Scientist: What surface does this antibody Fv cover on its target, the DUF6083 domain-containing protein from Streptomyces venezuelae?

The target sequence is: MASVDGKDLWRTGQDESHPDTCPKCRLPWEPVPTDDHDWIMLEPDFSSPAHTVPPRQRWYLRQGWAVQDDSCPKPGQQCRIPHALACPDQELPDLWRWLTALRKDNLRKAQRLF

The starting design is: VH: QVQLVQSGAEVKKPGASVKVSCKASGYTFTSYSISWVRQAPGQGLEWMGVIYKEGVTQYAQKLQGRVTMTTDTSTSTAYMELRSLRSDDTAVYYCARDDHLGADVWGQGTTVTVSS VL: DIQMTQSPSSLSASVGDRVTITCRASEDVKLFLSWYQQKPGKAPKLLIYAFYEPHTGVPSRFSGSGSGTDFTLTISSLQPEDFATYYCQQLKSPRTFGQGTKLEIK

Folding the sequences together gives this model.
């Protein structure tokens, strides 16, 4: 494998080679491994009623892995979302009303870091 | 204009059932959930349940087993049925359009009186 | 269920006063907190969603703040039409209202 420990650590879930913050907005994000040995950067410490999130944006933590499930959620079921949707510095259209509120809240947090 | 119009007042005896209708207009009915909220005389708001835009329901725990919420998408109408009525079910019943951030449009309310 | 506790239960104030009403959740509700105004005989009206976003048409004197479990509705300069009952609601899971705060003329 490439670099001494970086690639093996990456594939075993160690995050020494992962950035701790979003390179665009500089807020913390949460790297979580996916079941195909890749990573998703989740919005940290945030869960939403799954019914408020489009099916392809719903992420669930299962046994330390991030998985997608676009089946109809159970009543009251919670899910996670990608940080990219909540990043105030992403050039994305407004996708739904509460996402706009979350992005504005994150902008205020990022501005306090100045 | 977005509007929710509810069925008229009902007087019922204990043990009966009531079914309140809530007709929506001015928006895409299937894009929003419908919450039902009631308010007993002189008291605060009590959330009863929601029917999600996908058709699944979630009810307040104290009402589980006595309440059924349905929709008819062909008529843009939501329904709430409350069974085995008791005198403490006397209240104004509201439907409200719900996007999981807030209830931004409310029906006018339906008074249900349960008395012997 | 997540319990919502409002404080105070009632409040007397004069026109022009600054008023604050608080709402505490039994657990973190994130963005899923809304505030409503209700006048006697009328359906509630949404004032604030996502704990701080004013709903369309809400006067600028109404503002929301807070985080996590502790939330505040502020009316910066009370007007005659603001005398009403105010409710918070969490919408994370399921949905629960606070018990209400009745704002009366002093």
């Amino acid at each position: 494998m490439a670099s001494v420990d970086g690639k093996d650590l990456w594939r075993t879930g160690q995050d020494e080679s992962h950035p701790d913050t979003c390179p665009k907005c500089r807020l913390p994000w949460e790297p979580v491994p996916t079941d195909d040995h890749d990573w998703i950067m989740l919005e940290p410490d945030f869960s939403s009623p799954a019914h408020t999130v489009p099916p392809r944006q719903r992420w669930y933590l299962r046994q330390g892995w991030a998985v997608q499930d676009d089946s109809c959620p159970k009543p009251g079921q919670q899910c996670r979302i990608p940080h990219a949707l909540a990043c105030p510095d992403q050039e994305l259209p407004d996708l739904w009303r509460w996402l706009t509120a979350l992005r504005k809240d994150n902008l205020r947090k990022a501005q306090r870091l100045f | 204009q977005v509007q929710l119009v509810q069925s008229g007042a009902e007087v019922k005896k204990p043990g009966a059932s009531v079914k309140v209708s809530c007709k929506a207009s001015g928006y895409t009915f299937t894009s929003y959930s419908i919450s039902w909220v009631r308010q007993a005389p002189g008291q605060g708001l009590e959330w009863m349940g929601v029917i999600y835009k996908e058709g699944v329901t979630q009810y307040a725990q104290k009402l589980q087993g006595r309440v059924t919420m349905t929709t008819d998408t062909s008529t843009s109408t939501a329904y709430m049925e409350l069974r085995s009525l008791r005198s403490d079910d006397t209240a104004v019943y509201y439907c409200a359009r719900d996007d999981h951030l807030g209830a931004d449009v409310w029906g006018q309310g339906t008074t249900v009186t349960v008395s012997s | 269920d997540i319990q919502m506790t409002q404080s105070p239960s009632s409040l007397s104030a004069s026109v022009g006063d600054r008023v604050t009403i608080t709402c505490r959740a039994s657990e973190d509700v994130k963005l899923f907190l809304s505030w409503y105004q209700q006048k006697p005989g009328k359906a509630p009206k949404l004032l604030i969603y996502a704990f701080y976003e004013p709903h369309t048409g809400v006067p600028s004197r109404f503002s929301g703040s807070g985080s996590g479990t502790d939330f505040t509705l502020t009316i910066s300069s009370l007007q005659p039409e603001d005398f009403a009952t105010y409710y918070c609601q969490q919408l994370k899971s399921p949905r629960t209202f606070g018990q209400g705060t009745k704002l009366e003329i002093k």

Colleague: It covers loops around target Phe46 and Gln78, a helical patch at His51, and a helical stretch from Arg97 to Arg108. Numbering runs sequentially along each chain. All structures and binding effects here are computed, not measured.

Scientist: Each round mutates the best design so far, the template. We begin with light Leu31 to Arg in CDR-L1, where leucine rests against target Phe46 and Leu102. What affinity change is expected?

Colleague: A large decrease. The variant cannot be placed reliably on the target. Presumably a charged side chain suits this hydrophobic patch poorly.

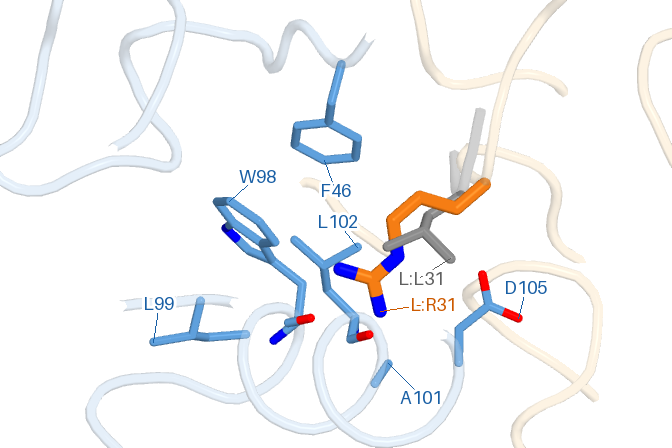
Light Leu31 (gray) to Arg (orange), overlaid on the template's pose near target Phe46 and Leu102 (blue). Only one of the repeated predictions is pictured each time, with dashes for its possible hydrogen bonds; the text follows the consensus of the predictions, so the two can differ.

Scientist: Neighboring light Phe32 touches target Phe46, Ser48 and Pro49. How does light Phe32 to Tyr compare with the template?

Colleague: It probably falls far short, and no dependable pose emerges. The added hydroxyl may lack room or a polar partner.

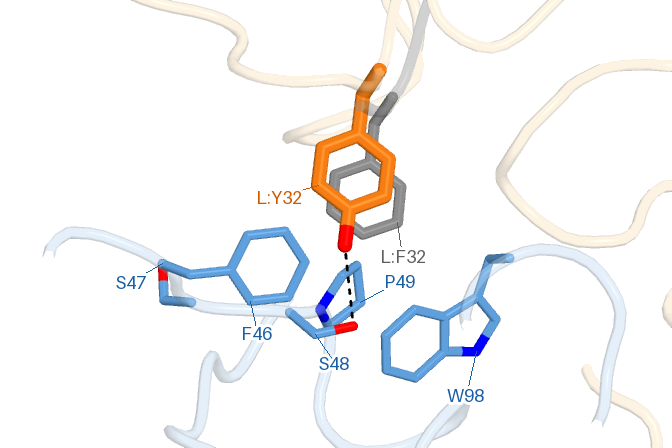
Light Phe32 to Tyr beside target Phe46, Ser48 and Pro49.

Scientist: Heavy Tyr52 in CDR-H2 contacts target His51, and heavy Leu101 in CDR-H3 contacts target Arg97 and Trp98. Does pairing heavy Tyr52 to Lys with heavy Leu101 to Ala make the binder stick better?

Colleague: No, predicted binding is much worse, with no clear placement. Both mutations could remove packing, but their effects cannot be separated.

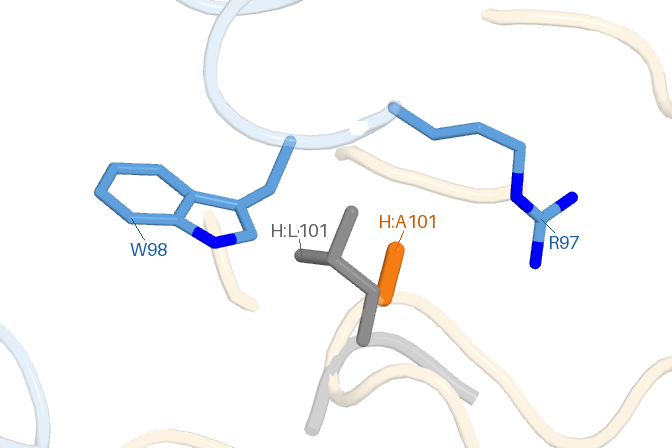
Heavy Leu101 to Ala beside target Arg97 and Trp98.

Scientist: Heavy Asp99 in CDR-H3 forms a salt bridge with target Arg97, as light Glu53 in CDR-L2 does with target Lys104. What is expected from heavy Asp99 to Tyr plus light Glu53 to Asp?

Colleague: A large drop in predicted affinity, and the pose is uncertain. Tyrosine removes a charge and aspartate shortens the reach, so either bridge could suffer.

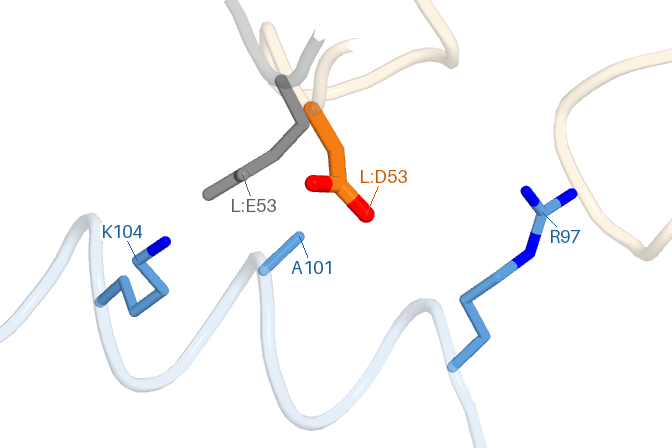
Light Glu53 to Asp, overlaid on the template's pose near target Lys104.

Scientist: Light Tyr52 in CDR-L2 hydrogen-bonds to the target backbone at Ala101 and Asp105, and leans on Asp105 and Arg108. Evaluate light Tyr52 to Trp.

Colleague: It probably underperforms the template. Its placement is unresolved, but the bulkier ring lacks the hydroxyl that likely anchors tyrosine to this helix.

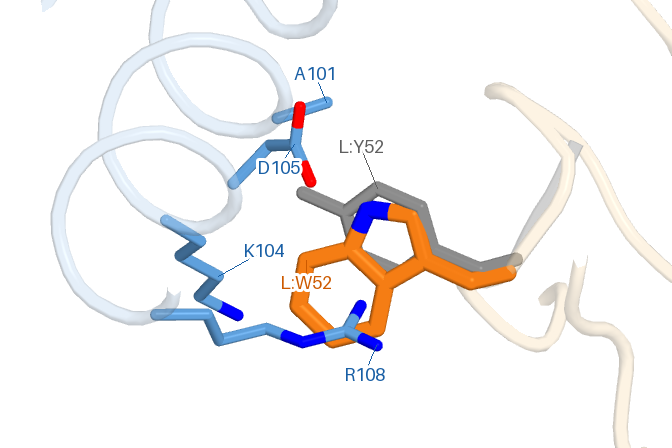
Light Tyr52 to Trp beside target Ala101, Asp105 and Arg108.

Scientist: Back to the leucine against target Arg97 and Trp98: does heavy Leu101 to Asp tighten binding?

Colleague: Yes, predicted binding improves, and this becomes the template. Aspartate keeps touching target Arg97, adds a salt bridge to it, and hydrogen-bonds to the Trp98 backbone. The site seems to reward a small acid over plain packing. Light Lys92 also gains a hydrogen bond to target Ser47.

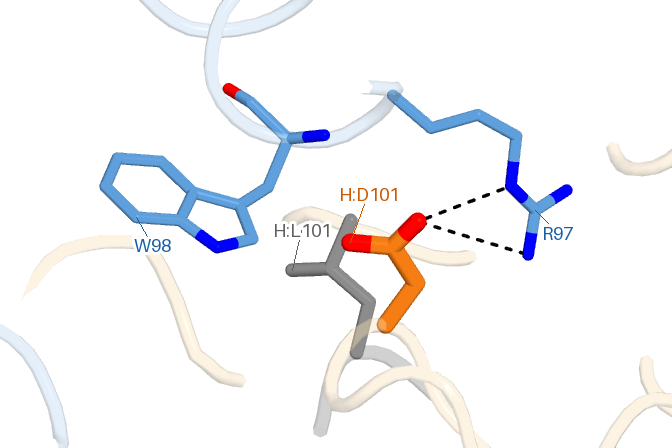
Heavy Leu101 to Asp beside target Arg97 and Trp98.

Scientist: Light Ser93 in CDR-L3 grazes target Gly76 and Gln78. What affinity change is expected for light Ser93 to Thr?

Colleague: None to speak of, so serine stays. Threonine is just as peripheral, and its methyl likely adds little. Light Asp28 no longer sits near the like-charged target Asp45, without evident benefit.

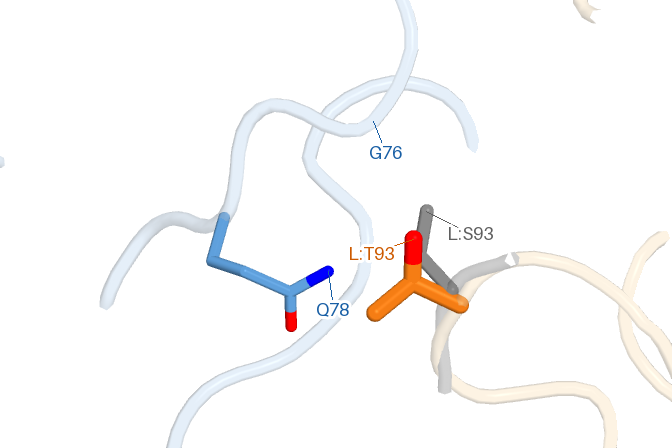
Light Ser93 to Thr beside target Gly76 and Gln78.

Scientist: How does heavy Tyr52 to His, changing the ring against target His51, compare with the template?

Colleague: It probably does far worse, and yields no trustworthy pose. A smaller, more polar ring may fail to reproduce tyrosine's packing.

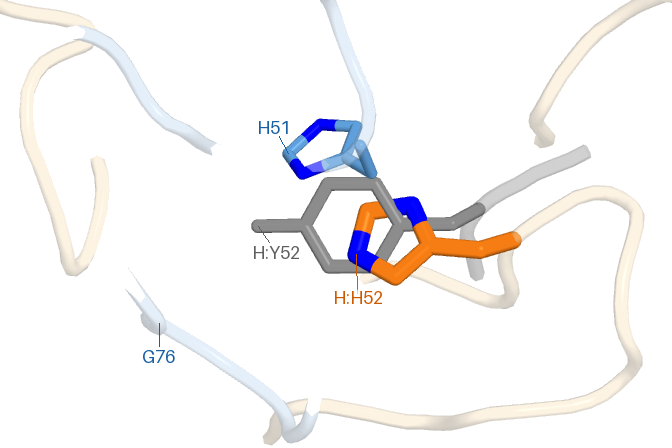
Heavy Tyr52 to His beside target His51 and Gly76.

Scientist: Heavy His100 in CDR-H3 lies against target Thr52. Does heavy His100 to Asp help the binder hold on?

Colleague: Yes, modelled binding improves, and the mutation joins the template. Aspartate touches the same threonine, so contacts do not explain the gain. Extra negative charge in the loop facing target Arg97 might contribute.

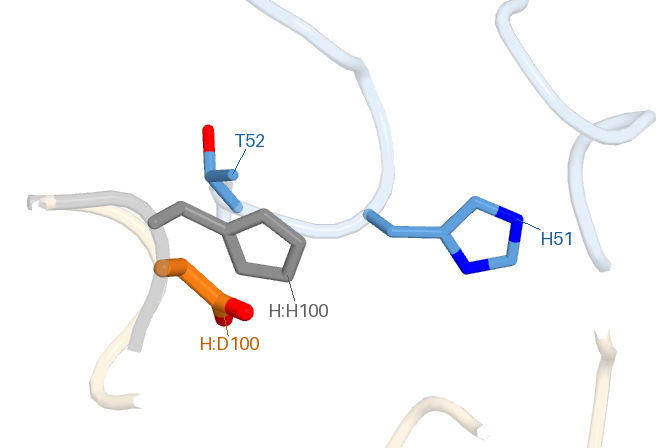
Heavy His100 to Asp beside target His51 and Thr52.

Scientist: Light Ala50 in CDR-L2 only brushes target Ala101. What should light Ala50 to Leu do to affinity?

Colleague: A large decrease is predicted. Leucine reaches target Arg97, Trp98 and Ala101, and heavy Asp99 gains packing against that arginine. However, heavy Asp101 loses its packing and its backbone hydrogen bond, so the added bulk seems to displace more valuable interactions.

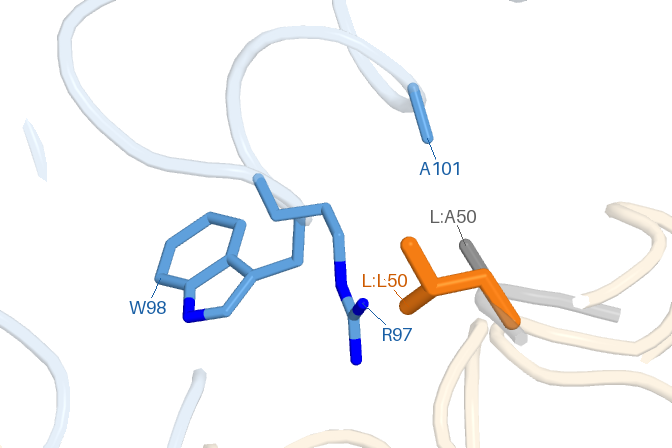
Light Ala50 to Leu beside target Arg97, Trp98 and Ala101.

Scientist: Light Lys92 in CDR-L3 hydrogen-bonds with target Ser47 and Gln78. Evaluate light Lys92 to Tyr.

Colleague: It probably outperforms the template, and replaces it. Tyrosine hydrogen-bonds to target Ser47 and lies against Gln78, while its backbone keeps the bond to that glutamine. A ring may fit these loops better than a flexible, charged chain.

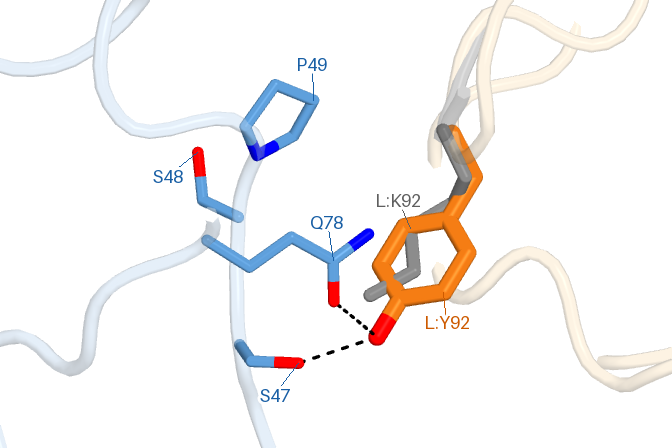
Light Lys92 to Tyr beside target Ser47 and Gln78.

Scientist: Heavy Asp101 holds target Arg97 and the Trp98 backbone. Does heavy Asp101 to Val make the binder stick better?

Colleague: No, computed binding weakens, so aspartate stays. Valine touches both residues but loses the salt bridge and hydrogen bond. New contacts, from heavy Lys53 to the target His51 backbone and from light Tyr52 to target Lys104, apparently cannot compensate.

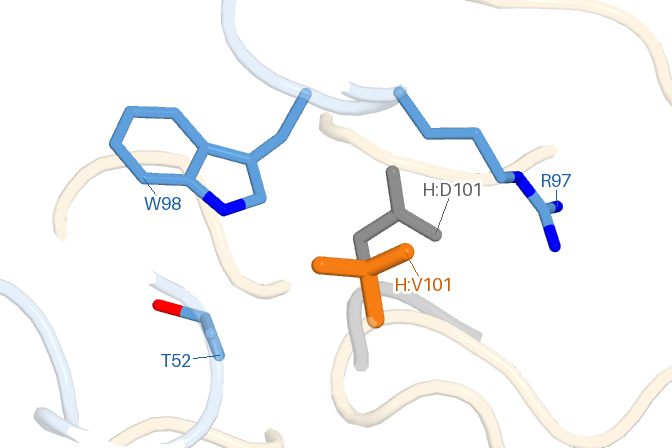
Heavy Asp101 to Val beside target Arg97 and Trp98.

Scientist: Heavy Val56 in CDR-H2 meets target His51 and Pro75. What affinity change is expected for heavy Val56 to Thr?

Colleague: Essentially none, and the template stands. Threonine gives up those contacts and just skims target Cys72, suggesting that this packing contributes little.

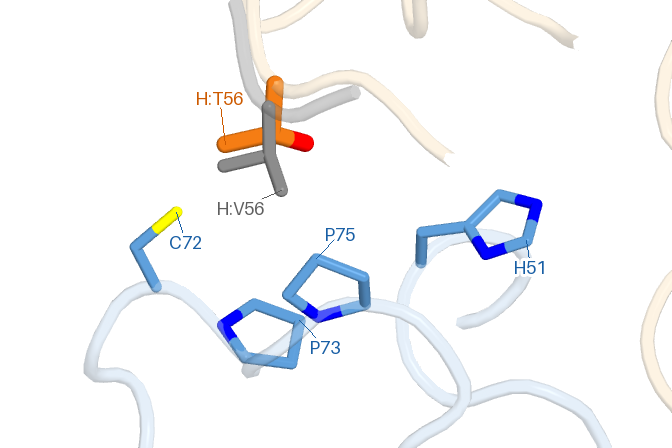
Heavy Val56 to Thr beside target His51, Cys72 and Pro75.

Scientist: Light Tyr92 engages target Ser47 and Gln78. How does light Tyr92 to Phe compare?

Colleague: It probably matches the template, which keeps tyrosine. Phenylalanine loses the hydrogen bonds but still rests on target Gln78. The earlier gain therefore likely comes from the ring, or from removing lysine's charge, more than from the hydroxyl.

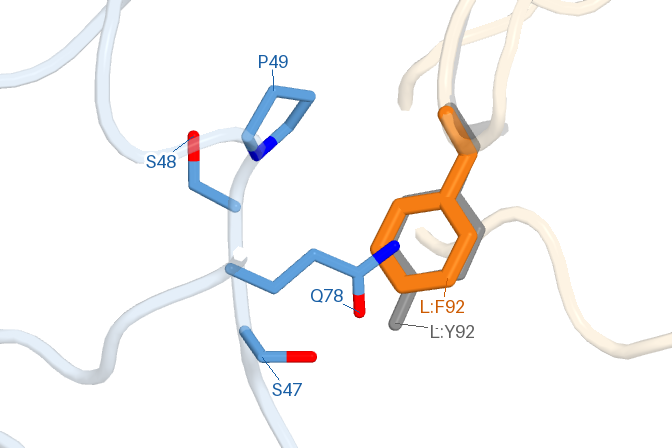
Light Tyr92 to Phe beside target Ser47 and Gln78.

Scientist: Heavy Tyr52 touches target His51, while light Tyr52 bonds to the target backbone at Ala101 and Asp105. Does heavy Tyr52 to Asp with light Tyr52 to Leu strengthen binding?

Colleague: No, predicted binding worsens. The aspartate finds no lasting contact, and the leucine only touches target Ala101. Heavy Val56 leaves target His51 and heavy Glu54 loses a salt bridge to target Arg58, though light Ala50 now meets target Trp98. Losing either tyrosine could be responsible.

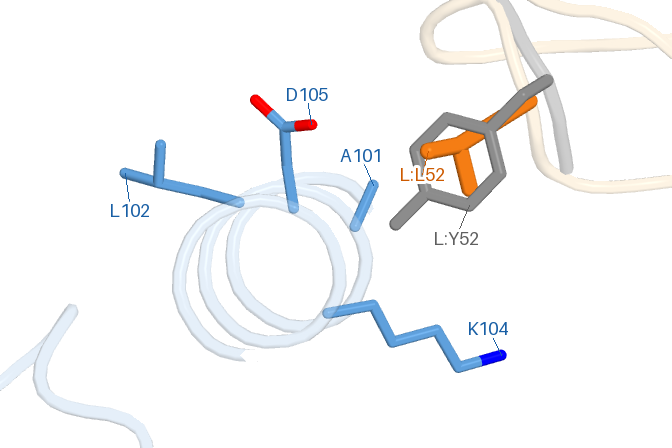
Light Tyr52 to Leu beside target Ala101 and Asp105.

Scientist: Heavy Gly102 in CDR-H3 scarcely reaches target Arg97. What is expected from heavy Gly102 to Glu?

Colleague: A large fall in computed affinity. Glutamate lies against target Arg97, but heavy Asp101 loses its salt bridge and shifts to target Thr52. Heavy Asp100 trades that threonine for the arginine's backbone. Glycine may permit the loop shape that aligns these acids.

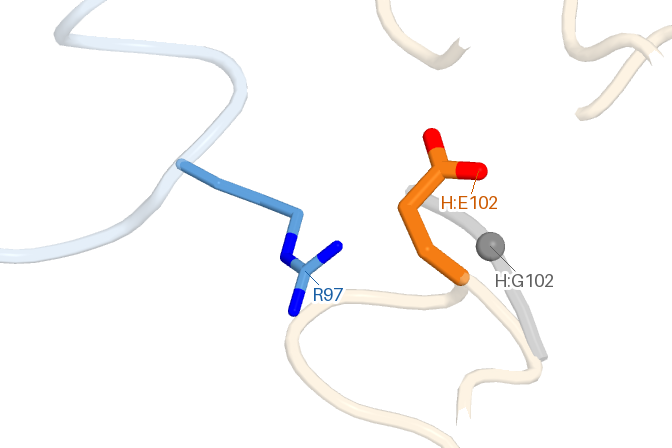
Heavy Gly102 to Glu beside target Arg97.

Scientist: Heavy Glu54 in CDR-H2 hydrogen-bonds to target His51 and pairs with target Arg58. Evaluate heavy Glu54 to Asp.

Colleague: It probably performs like the template and is not kept. The shorter acid retains the hydrogen bond but loses the salt bridge, which thus appears dispensable.

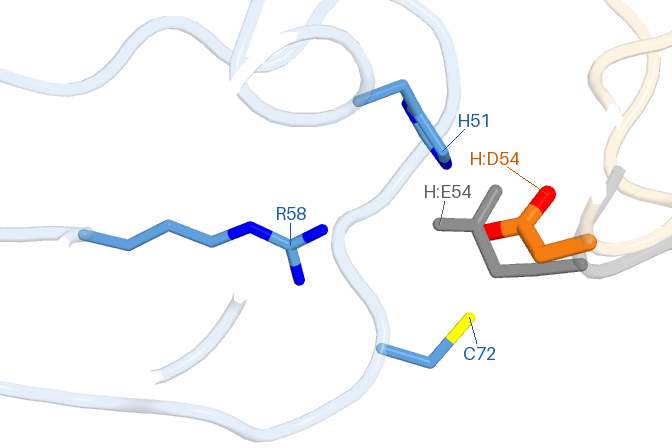
Heavy Glu54 to Asp beside target His51 and Arg58.

Scientist: In CDR-L1, light Lys30 touches target Phe46, and light Leu31 touches target Phe46 and Leu102. Does light Lys30 to Phe with light Leu31 to Ile improve the grip?

Colleague: Yes, predicted binding improves, and both are kept. Phenylalanine covers target Asp45, Phe46 and Ser47, while isoleucine adds target Trp98 to leucine's contacts. Light Tyr92 gains contact with target Ser48 but loses its backbone bond to Gln78, and heavy Glu54 loses its salt bridge. Broader hydrophobic packing plausibly explains the gain, though neither mutation can take the credit alone.

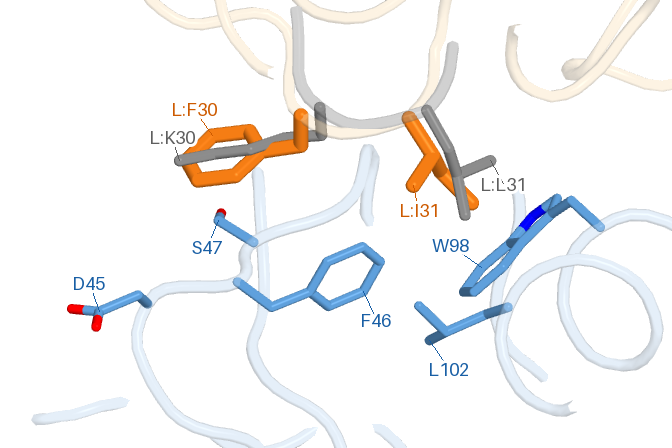
Light Lys30 to Phe and light Leu31 to Ile beside target Asp45, Phe46, Trp98 and Leu102.

Scientist: Which design comes out best overall?

Colleague: That one, which is predicted to bind far better than the start. It carries heavy His100 to Asp, heavy Leu101 to Asp, light Lys30 to Phe, light Leu31 to Ile and light Lys92 to Tyr.

Its sequence is: VH: QVQLVQSGAEVKKPGASVKVSCKASGYTFTSYSISWVRQAPGQGLEWMGVIYKEGVTQYAQKLQGRVTMTTDTSTSTAYMELRSLRSDDTAVYYCARDDDDGADVWGQGTTVTVSS VL: DIQMTQSPSSLSASVGDRVTITCRASEDVFIFLSWYQQKPGKAPKLLIYAFYEPHTGVPSRFSGSGSGTDFTLTISSLQPEDFATYYCQQLYSPRTFGQGTKLEIK

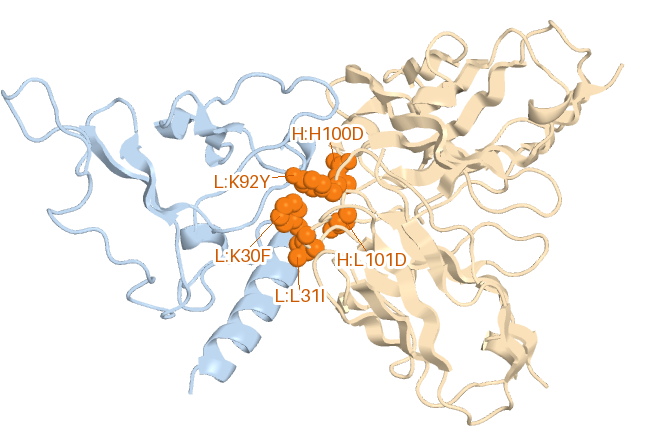
The final complex, with the target pale blue, the binder pale orange and the mutated side chains as orange spheres.

Scientist: What does this target want from a binder?

Colleague: Around target Arg97, the predictions favor aspartates at heavy 99, 100 and 101, with heavy Asp101 engaging both the arginine and the neighboring backbone. Over target Phe46, Trp98 and Leu102, they favor hydrophobic side chains, here light Phe30, Ile31 and Phe32. They also favor an aromatic ring at light 92 against target Gln78, and keeping heavy Tyr52 against target His51 and light Tyr52 on the helix backbone.

They argue against arginine at light 31, a hydroxyl on light Phe32, and bulky replacements for light Ala50 or heavy Gly102, where new contacts appear to come at the expense of heavy Asp101.